Engineer: The target is a RES family NAD+ phosphorylase: MRLWRLTRAPFAAAAFDGTGAARGGARWNSRGVHVAYGSSSRALAILEVLVHVTRENAPGDYVFIEAEVPDDAIDRLDAAQLPAGWRTEPPPPSLRAVGDEWVRTNRSLALRVPSAVVPEECNVLVNPRHARFAELRIQGSPQPMILDPRLLERIG

The starting nanobody, numbered sequentially along its chain, is: QVQLQESGGGLVMTGGSLRLSCAVSGRTFILSTVAWFRQAPGKEREFVSGMNWIEETTYSADSVKDRFTISRDKTKNTVYLQMNSLKPEDTAVYYCAAKLLKNPDDEYDEKTYNYWGQGTQVTVSS

The predicted pose of the binder on its target:
Amino acid sequence: MRLWRLTRAPFAAAAFDGTGAARGGARWNSRGVHVAYGSSSRALAILEVLVHVTRENAPGDYVFIEAEVPDDAIDRLDAAQLPAGWRTEPPPPSLRAVGDEWVRTNRSLALRVPSAVVPEECNVLVNPRHARFAELRIQGSPQPMILDPRLLERIG
Amino acid sequence: QVQLQESGGGLVMTGGSLRLSCAVSGRTFILSTVAWFRQAPGKEREFVSGMNWIEETTYSADSVKDRFTISRDKTKNTVYLQMNSLKPEDTAVYYCAAKLLKNPDDEYDEKTYNYWGQGTQVTVSS
Repeated sequence: MRLWRLTRAPFAAAAFDGTGAARGGARWNSRGVHVAYGSSSRALAILEVLVHVTRENAPGDYVFIEAEVPDDAIDRLDAAQLPAGWRTEPPPPSLRAVGDEWVRTNRSLALRVPSAVVPEECNVLVNPRHARFAELRIQGSPQPMILDPRLLERIG
Repeated sequence: QVQLQESGGGLVMTGGSLRLSCAVSGRTFILSTVAWFRQAPGKEREFVSGMNWIEETTYSADSVKDRFTISRDKTKNTVYLQMNSLKPEDTAVYYCAAKLLKNPDDEYDEKTYNYWGQGTQVTVSS
């Protein structure tokens, strides 16, 4: 399965080490738990960044990192398996517990989860401490991406 | 997608102790609760004690709350039921059960539990 991670250029070499998510926690992991977040498409990766940035704080140095994970290294969590309200902001604590348990049990290299932004599409979590982590293959070089300024404007 | 395997049952004298184990394997990240139920001969299955996966809070039936303790060993993926001060009325088949995240928060209702072990017999003799 192919996935894309949108990150800043200085962090491209360590895009999948999970350090950023471990620092503050995220939708699917508690602070201190290492998880790398990718998306099933470039467009979804952009949308996932846009919900957290503004024109004033958006960096100008984004790059796409494309990777591939073997299909047999991916477990799956469908929206139908999640409690009501799983898309809320802030996320319910049960989502962090799901990711934390998945990491703790070392269940799979990757976990395909529904996107809270576009629930018919998926994000792909990667456990960088999984024994099969070496099977994650970076495809090509980081590709520069500049957010179109119109994406950062409010629609009024 | 989750498997539960009980062990530790057996024969014990009144006033004795046993520790039951439930090995929990498979896709445990979809679970919200693991609990123990029991069924005595000719009786309905009843809730004994349960543990919420997320908050690690515990719940016990009033009849056992002073004598039974549920606990978890994350390194072994095992849930324990420590049973102390056992009485003849504790004689039953004990079942480990697990509840999905999406299911209602009624910890006492066996109908909300999706996965069940095969059970382990506990016999308390006078």

Analyst: Every structure and binding effect here is a computational prediction, not a measurement.

Engineer: Tighter or looser predicted binding after mutating the binder's Leu101 to Thr and Lys102 to Met, both in CDR3?

Analyst: Much looser. Originally, Leu101 rests against the target's Val98, and Lys102 against its Gln81. The mutant has no reliable pose. Shrinking a hydrophobic side chain or removing a charge could each be responsible. The starting design remains the current lead.

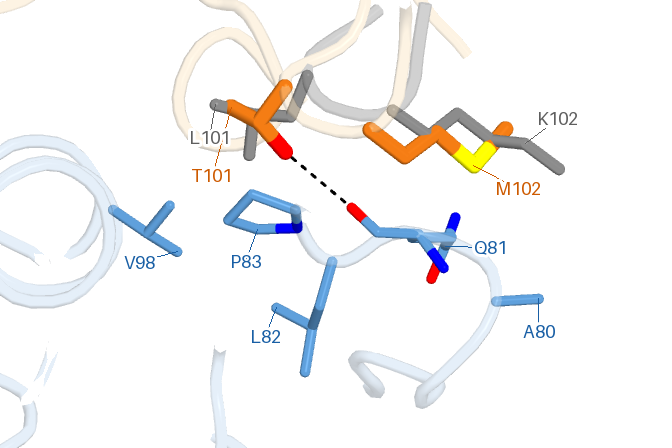
Leu101 to Thr and Lys102 to Met near the target's Gln81 and Val98, with old side chains gray, new ones orange and target residues blue. Each close-up shows one of several predicted models, with close polar atoms joined by dashes; a bond that most other predictions lack is treated as absent in the text.

Engineer: What's the predicted verdict on Thr33 to Val in CDR1 with Trp53 to Val in CDR2?

Analyst: Favorable: stronger binding. Trp53 only grazes the target's Glu101, and Val53 makes no lasting contact. Neither residue at binder position 33 engages the target. The contacts don't explain the gain, but both mutations enter the current lead.

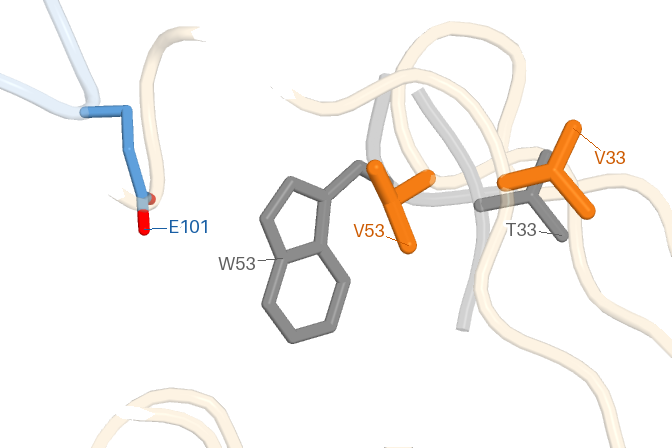
Trp53 to Val and Thr33 to Val, with the target's Glu101.

Engineer: Describe the change in predicted affinity from Arg27 to Lys in CDR1 with Leu101 to Trp.

Analyst: It falls, so the current lead stays. Lys27 keeps arginine's hydrogen bond to the backbone of the target's Arg76 but loses the salt bridge to its Asp75. Trp101 spreads from the target's Val98 onto Ser94 and Ala97. Elsewhere, the binder's Gly26 gains a backbone hydrogen bond, while its Thr28, Phe29 and Ile54 each lose an interaction. The bulky ring may be unsettling its neighbors, though the lost salt bridge could matter as much.

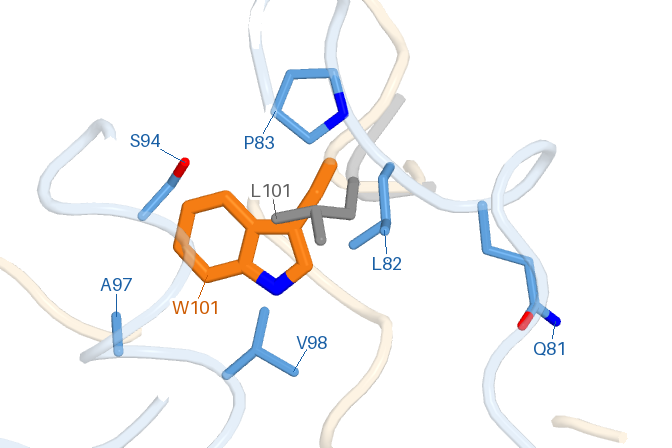
Leu101 to Trp beside the target's Ser94, Ala97 and Val98.

Engineer: Should Gly26 to Glu in CDR1 with Ile54 to Asp in CDR2 be considered a predicted gain of binding?

Analyst: No, it loses binding, and neither is kept. The pose changes: Ile54 lies against the target's Ser94 and Ala97, whereas Asp54 meets Pro83 and Ala84, hydrogen bonding to the latter's backbone. Glu26 gives up glycine's faint contact with the target's Arg107. A carboxylate may be a poor match for the uncharged patch that isoleucine covers.

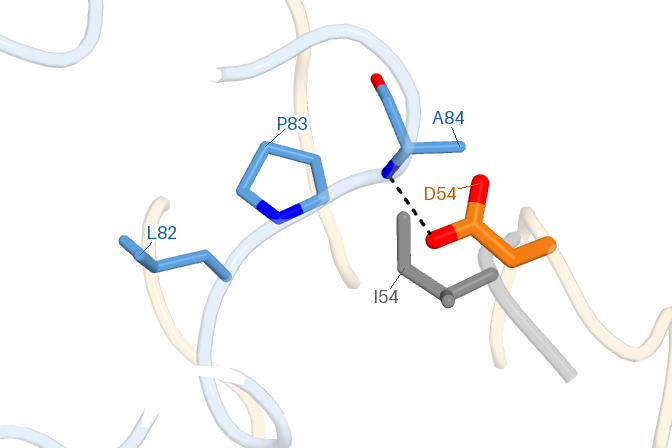
Ile54 to Asp near the target's Pro83 and Ala84, with the old binder laid onto the new pose.

Engineer: Is modelled binding tighter or looser after Gly26 to Ser and Leu101 to Ala?

Analyst: Far looser, with no dependable pose, so both are dropped. Alanine probably cannot reach the target's Val98 as leucine does. Serine could also restrict a backbone that glycine leaves flexible.

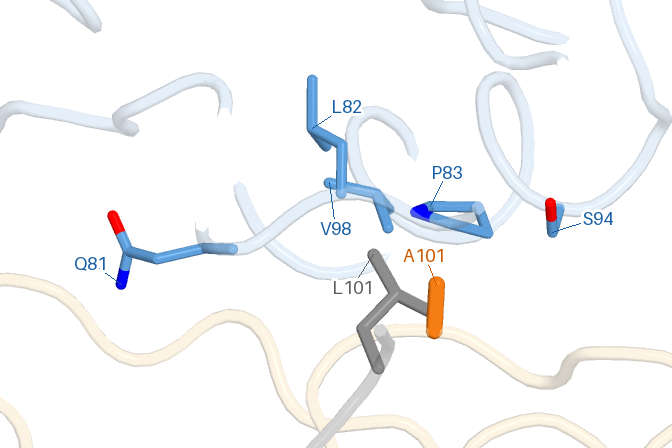
Leu101 to Ala near the target's Pro83, Ser94 and Val98.

Engineer: What's the computed verdict on Gly26 to Asn, Arg27 to Glu and Ile30 to Leu, all in CDR1?

Analyst: Very unfavorable, and the current lead stands. Beforehand, Gly26 brushes the target's Arg107, Ile30 brushes its Leu77 and Gln81, and Arg27 pairs with its Asp75. Afterward, the binder cannot be placed with confidence. Glutamate facing aspartate would turn attraction into repulsion, a plausible cause, though these mutations aren't separated.

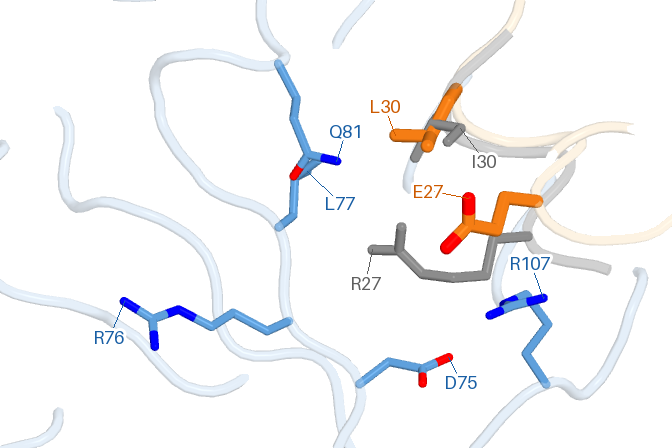
Arg27 to Glu and Ile30 to Leu near the target's Asp75, Arg76, Leu77 and Gln81.

Engineer: How does predicted affinity respond to Ile30 to Leu with Leu101 to Met?

Analyst: It rises, and this becomes the current lead. Leu30 settles against the target's Gln81, which isoleucine hardly reaches. Met101 keeps the target's Val98 and adds Pro83 and Ser94, while the binder's Ile54 picks up Pro93. Leucine branches farther from the backbone and methionine is long and flexible, so both may fit this surface more closely. The credit can't be divided.

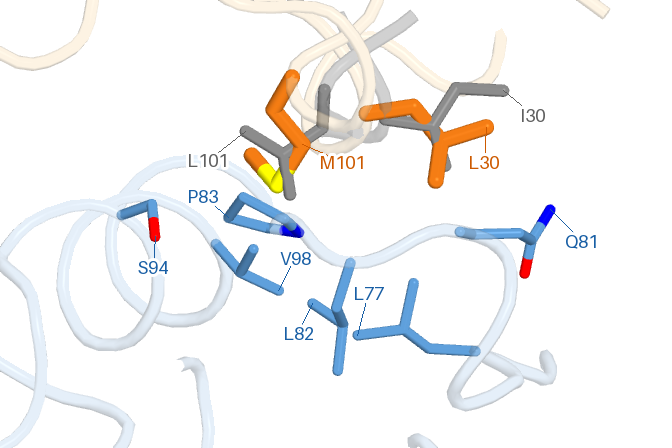
Leu101 to Met and Ile30 to Leu with the target's Gln81, Pro83, Ser94 and Val98.

Engineer: Is Val53 to Leu, with Asp105 to Gly in CDR3, expected to gain binding?

Analyst: No, it loses a great deal, and the design is set aside. Neither original residue has a lasting target contact, yet the mutant has no convincing pose. The contacts offer no explanation.

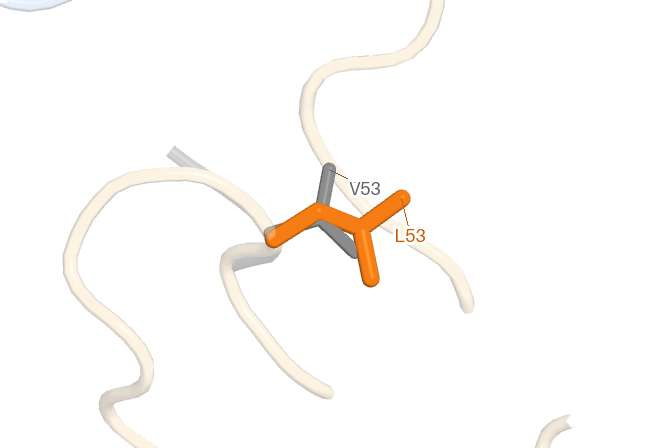
Val53 to Leu, with the variant laid onto the earlier pose and no target residue close enough to draw.

Engineer: Tighter or looser in the prediction after Val33 to Thr, with Pro104 to Asp in CDR3?

Analyst: Neither, really. Both binder positions lack steady contact with the target before and after, and the current lead is unchanged.

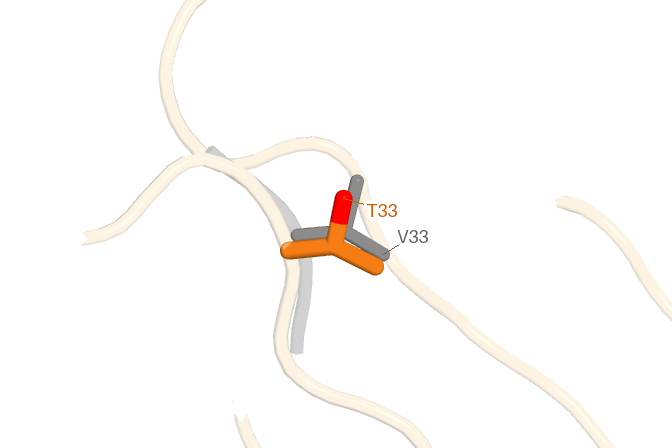
Val33 to Thr, with no target residue close enough to draw.

Engineer: What's the modelled verdict on Thr28 to Val and Phe29 to Met in CDR1?

Analyst: Unfavorable: weaker binding, so neither is adopted. Valine lacks the hydroxyl with which Thr28 hydrogen bonds to the target's Glu101, and it only skims the surface. Phe29 nestles among the target's Asp75, Leu77, Val98, Glu101, Trp102, Arg107 and Leu111. Met29 retains just Val98, Glu101 and Arg107, suggesting that a slender chain underfills this pocket. New packing between the binder's Arg27 and the target's Arg107 doesn't compensate.

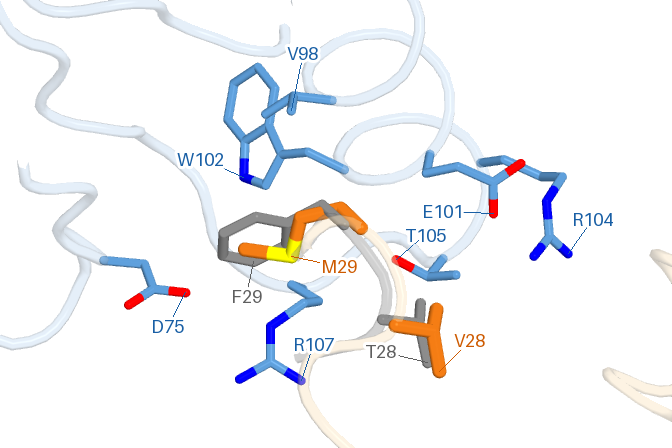
Phe29 to Met and Thr28 to Val near the target's Val98, Glu101, Trp102 and Arg107.

Engineer: Describe the predicted affinity after Arg27 to Trp, Phe29 to Leu and Met101 to Leu.

Analyst: It falls sharply, no trustworthy pose emerges, and all are discarded. Tryptophan cannot form a salt bridge with the target's Asp75, Leu29 offers the pocket less than an aromatic ring, and Leu101 undoes the methionine that reaches the target's Pro83 and Ser94. Any of these could contribute.

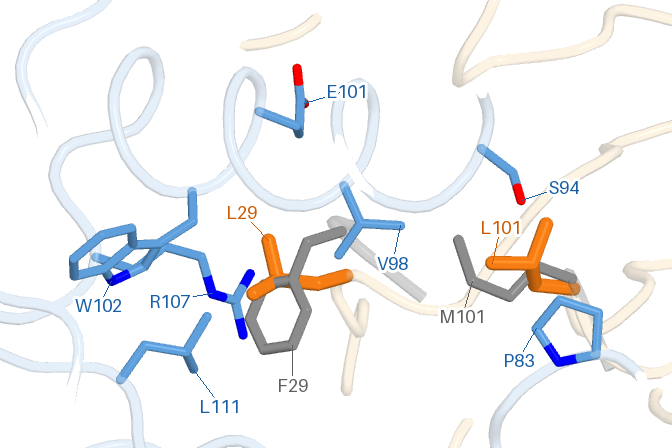
Phe29 to Leu and Met101 to Leu near the target's Pro83, Val98, Trp102 and Leu111.

Engineer: Should Gly26 to Tyr with Lys102 to Phe count as a predicted gain of binding?

Analyst: No, it loses binding heavily, and the current lead holds. Gly26 sits at the fringe of the target's Arg107 and Lys102 lies along its Gln81, but the mutant's placement is uncertain. Rigid rings may be hard to accommodate in place of a tiny residue and a flexible, charged one.

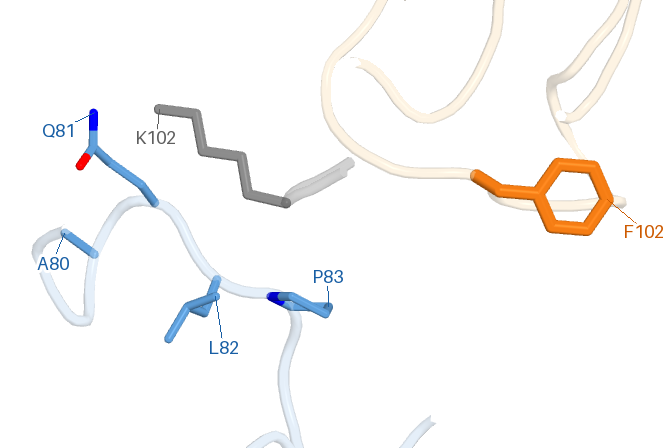
Lys102 to Phe near the target's Ala80, Gln81, Leu82 and Pro83, with the variant laid onto the earlier pose.

Engineer: Is computed binding tighter or looser after Val33 to Thr, Pro104 to Asp and Asp105 to Gly?

Analyst: Tighter, and all three join the current lead. None of these binder positions holds a target contact before or after. The first two mutations were neutral as a pair, which points to Gly105 in this setting, perhaps through the shape of CDR3. It also casts suspicion on Leu53 in the earlier design containing Gly105.

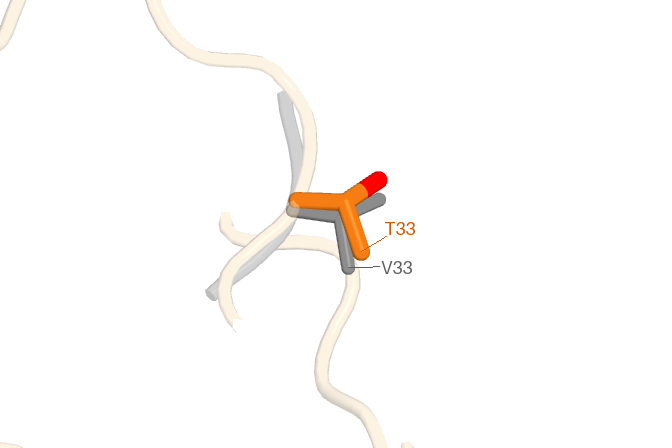
Val33 to Thr, with no target residue near enough to show.

Engineer: What's the predicted verdict on Arg27 to His with Ile54 to Leu?

Analyst: Strongly unfavorable, so both are left behind. His27 packs against and hydrogen bonds to the target's Arg107, giving up arginine's links to Asp75 and Arg76. Histidine is shorter and mostly uncharged, which may explain that. Leu54 keeps the target's Ala97 but loses Pro93 and Ser94, and the binder's Met101 trades Ser94 for Leu82.

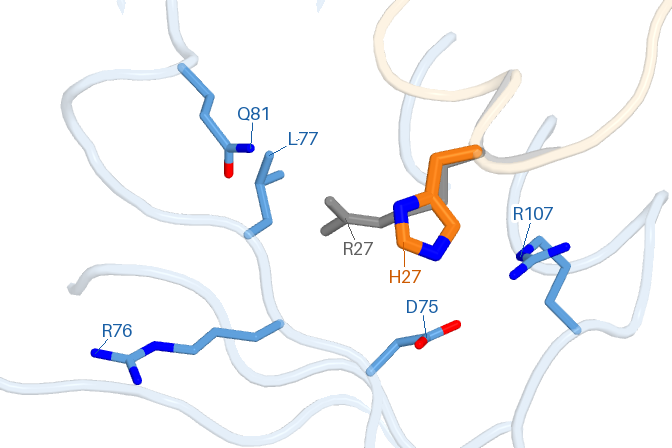
Arg27 to His near the target's Asp75, Arg76 and Arg107.

Engineer: What happens to predicted affinity with Leu30 to Ile and Lys102 to Arg?

Analyst: It drops steeply, and neither is kept. Ile30 only grazes the target's Leu77 and Gln81, losing leucine's packing. Arg102 keeps the target's Gln81 and adds Leu82, but the binder's Met101 loses Ser94. Even these conservative swaps seem to disturb the fit, although the contacts hardly account for so large a drop.

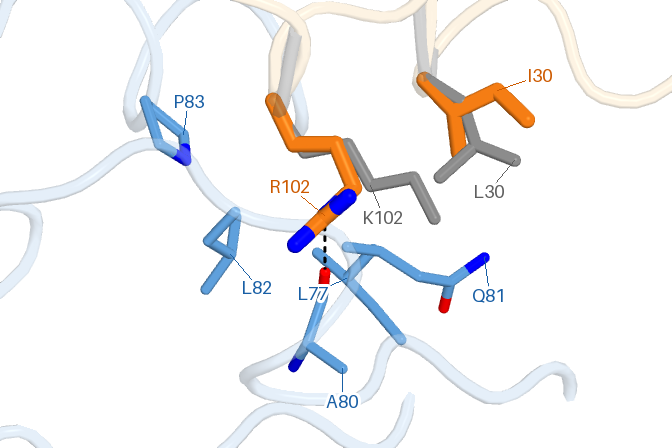
Lys102 to Arg and Leu30 to Ile near the target's Leu77, Gln81 and Leu82.

Engineer: Which design is best overall?

Analyst: The current lead, carrying Ile30 to Leu, Trp53 to Val, Leu101 to Met, Pro104 to Asp and Asp105 to Gly, with Thr33 restored. It is predicted to bind far better than the start, with a confidently modelled interface: QVQLQESGGGLVMTGGSLRLSCAVSGRTFLLSTVAWFRQAPGKEREFVSGMNVIEETTYSADSVKDRFTISRDKTKNTVYLQMNSLKPEDTAVYYCAAKLMKNDGDEYDEKTYNYWGQGTQVTVSS

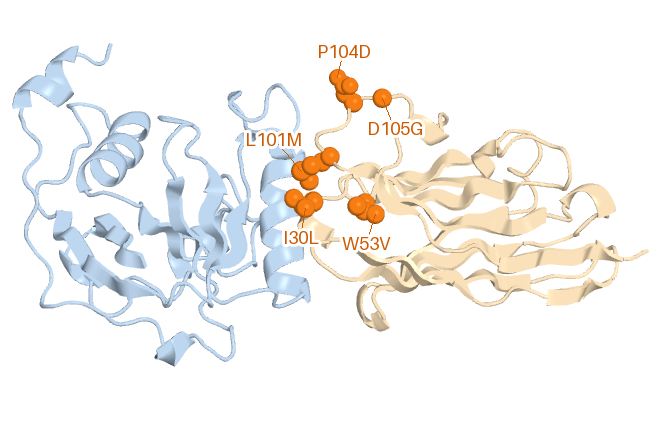
The whole final complex, with the target pale blue, the binder pale orange and side chains that differ from the start as orange spheres.

Engineer: What does this target want from a binder?

Analyst: In CDR1, the predictions favor Arg27 for the target's Asp75 and Arg76 backbone, a hydroxyl at position 28 for its Glu101, aromatic Phe29 for the pocket around its Val98, Trp102 and Leu111, and Leu30 against its Gln81. They also favor the binder's hydrophobic Ile54 and flexible Met101 on the patch around the target's Ser94, and the binder's Lys102 beside Gln81. Away from the interface, they lean toward Val53 and Gly105.

The framework takes part too, though it is never varied: the binder's Arg72 forms a salt bridge with the target's Glu101, and its Lys74 and Asn77 hydrogen bond to the target's Arg104.

The predictions disfavor designs that replace the binder's Gly26, Arg27, Phe29, Ile54 or Lys102, or put a small or very bulky residue at its position 101. Those mutations all come in combinations, so each individual preference remains an inference.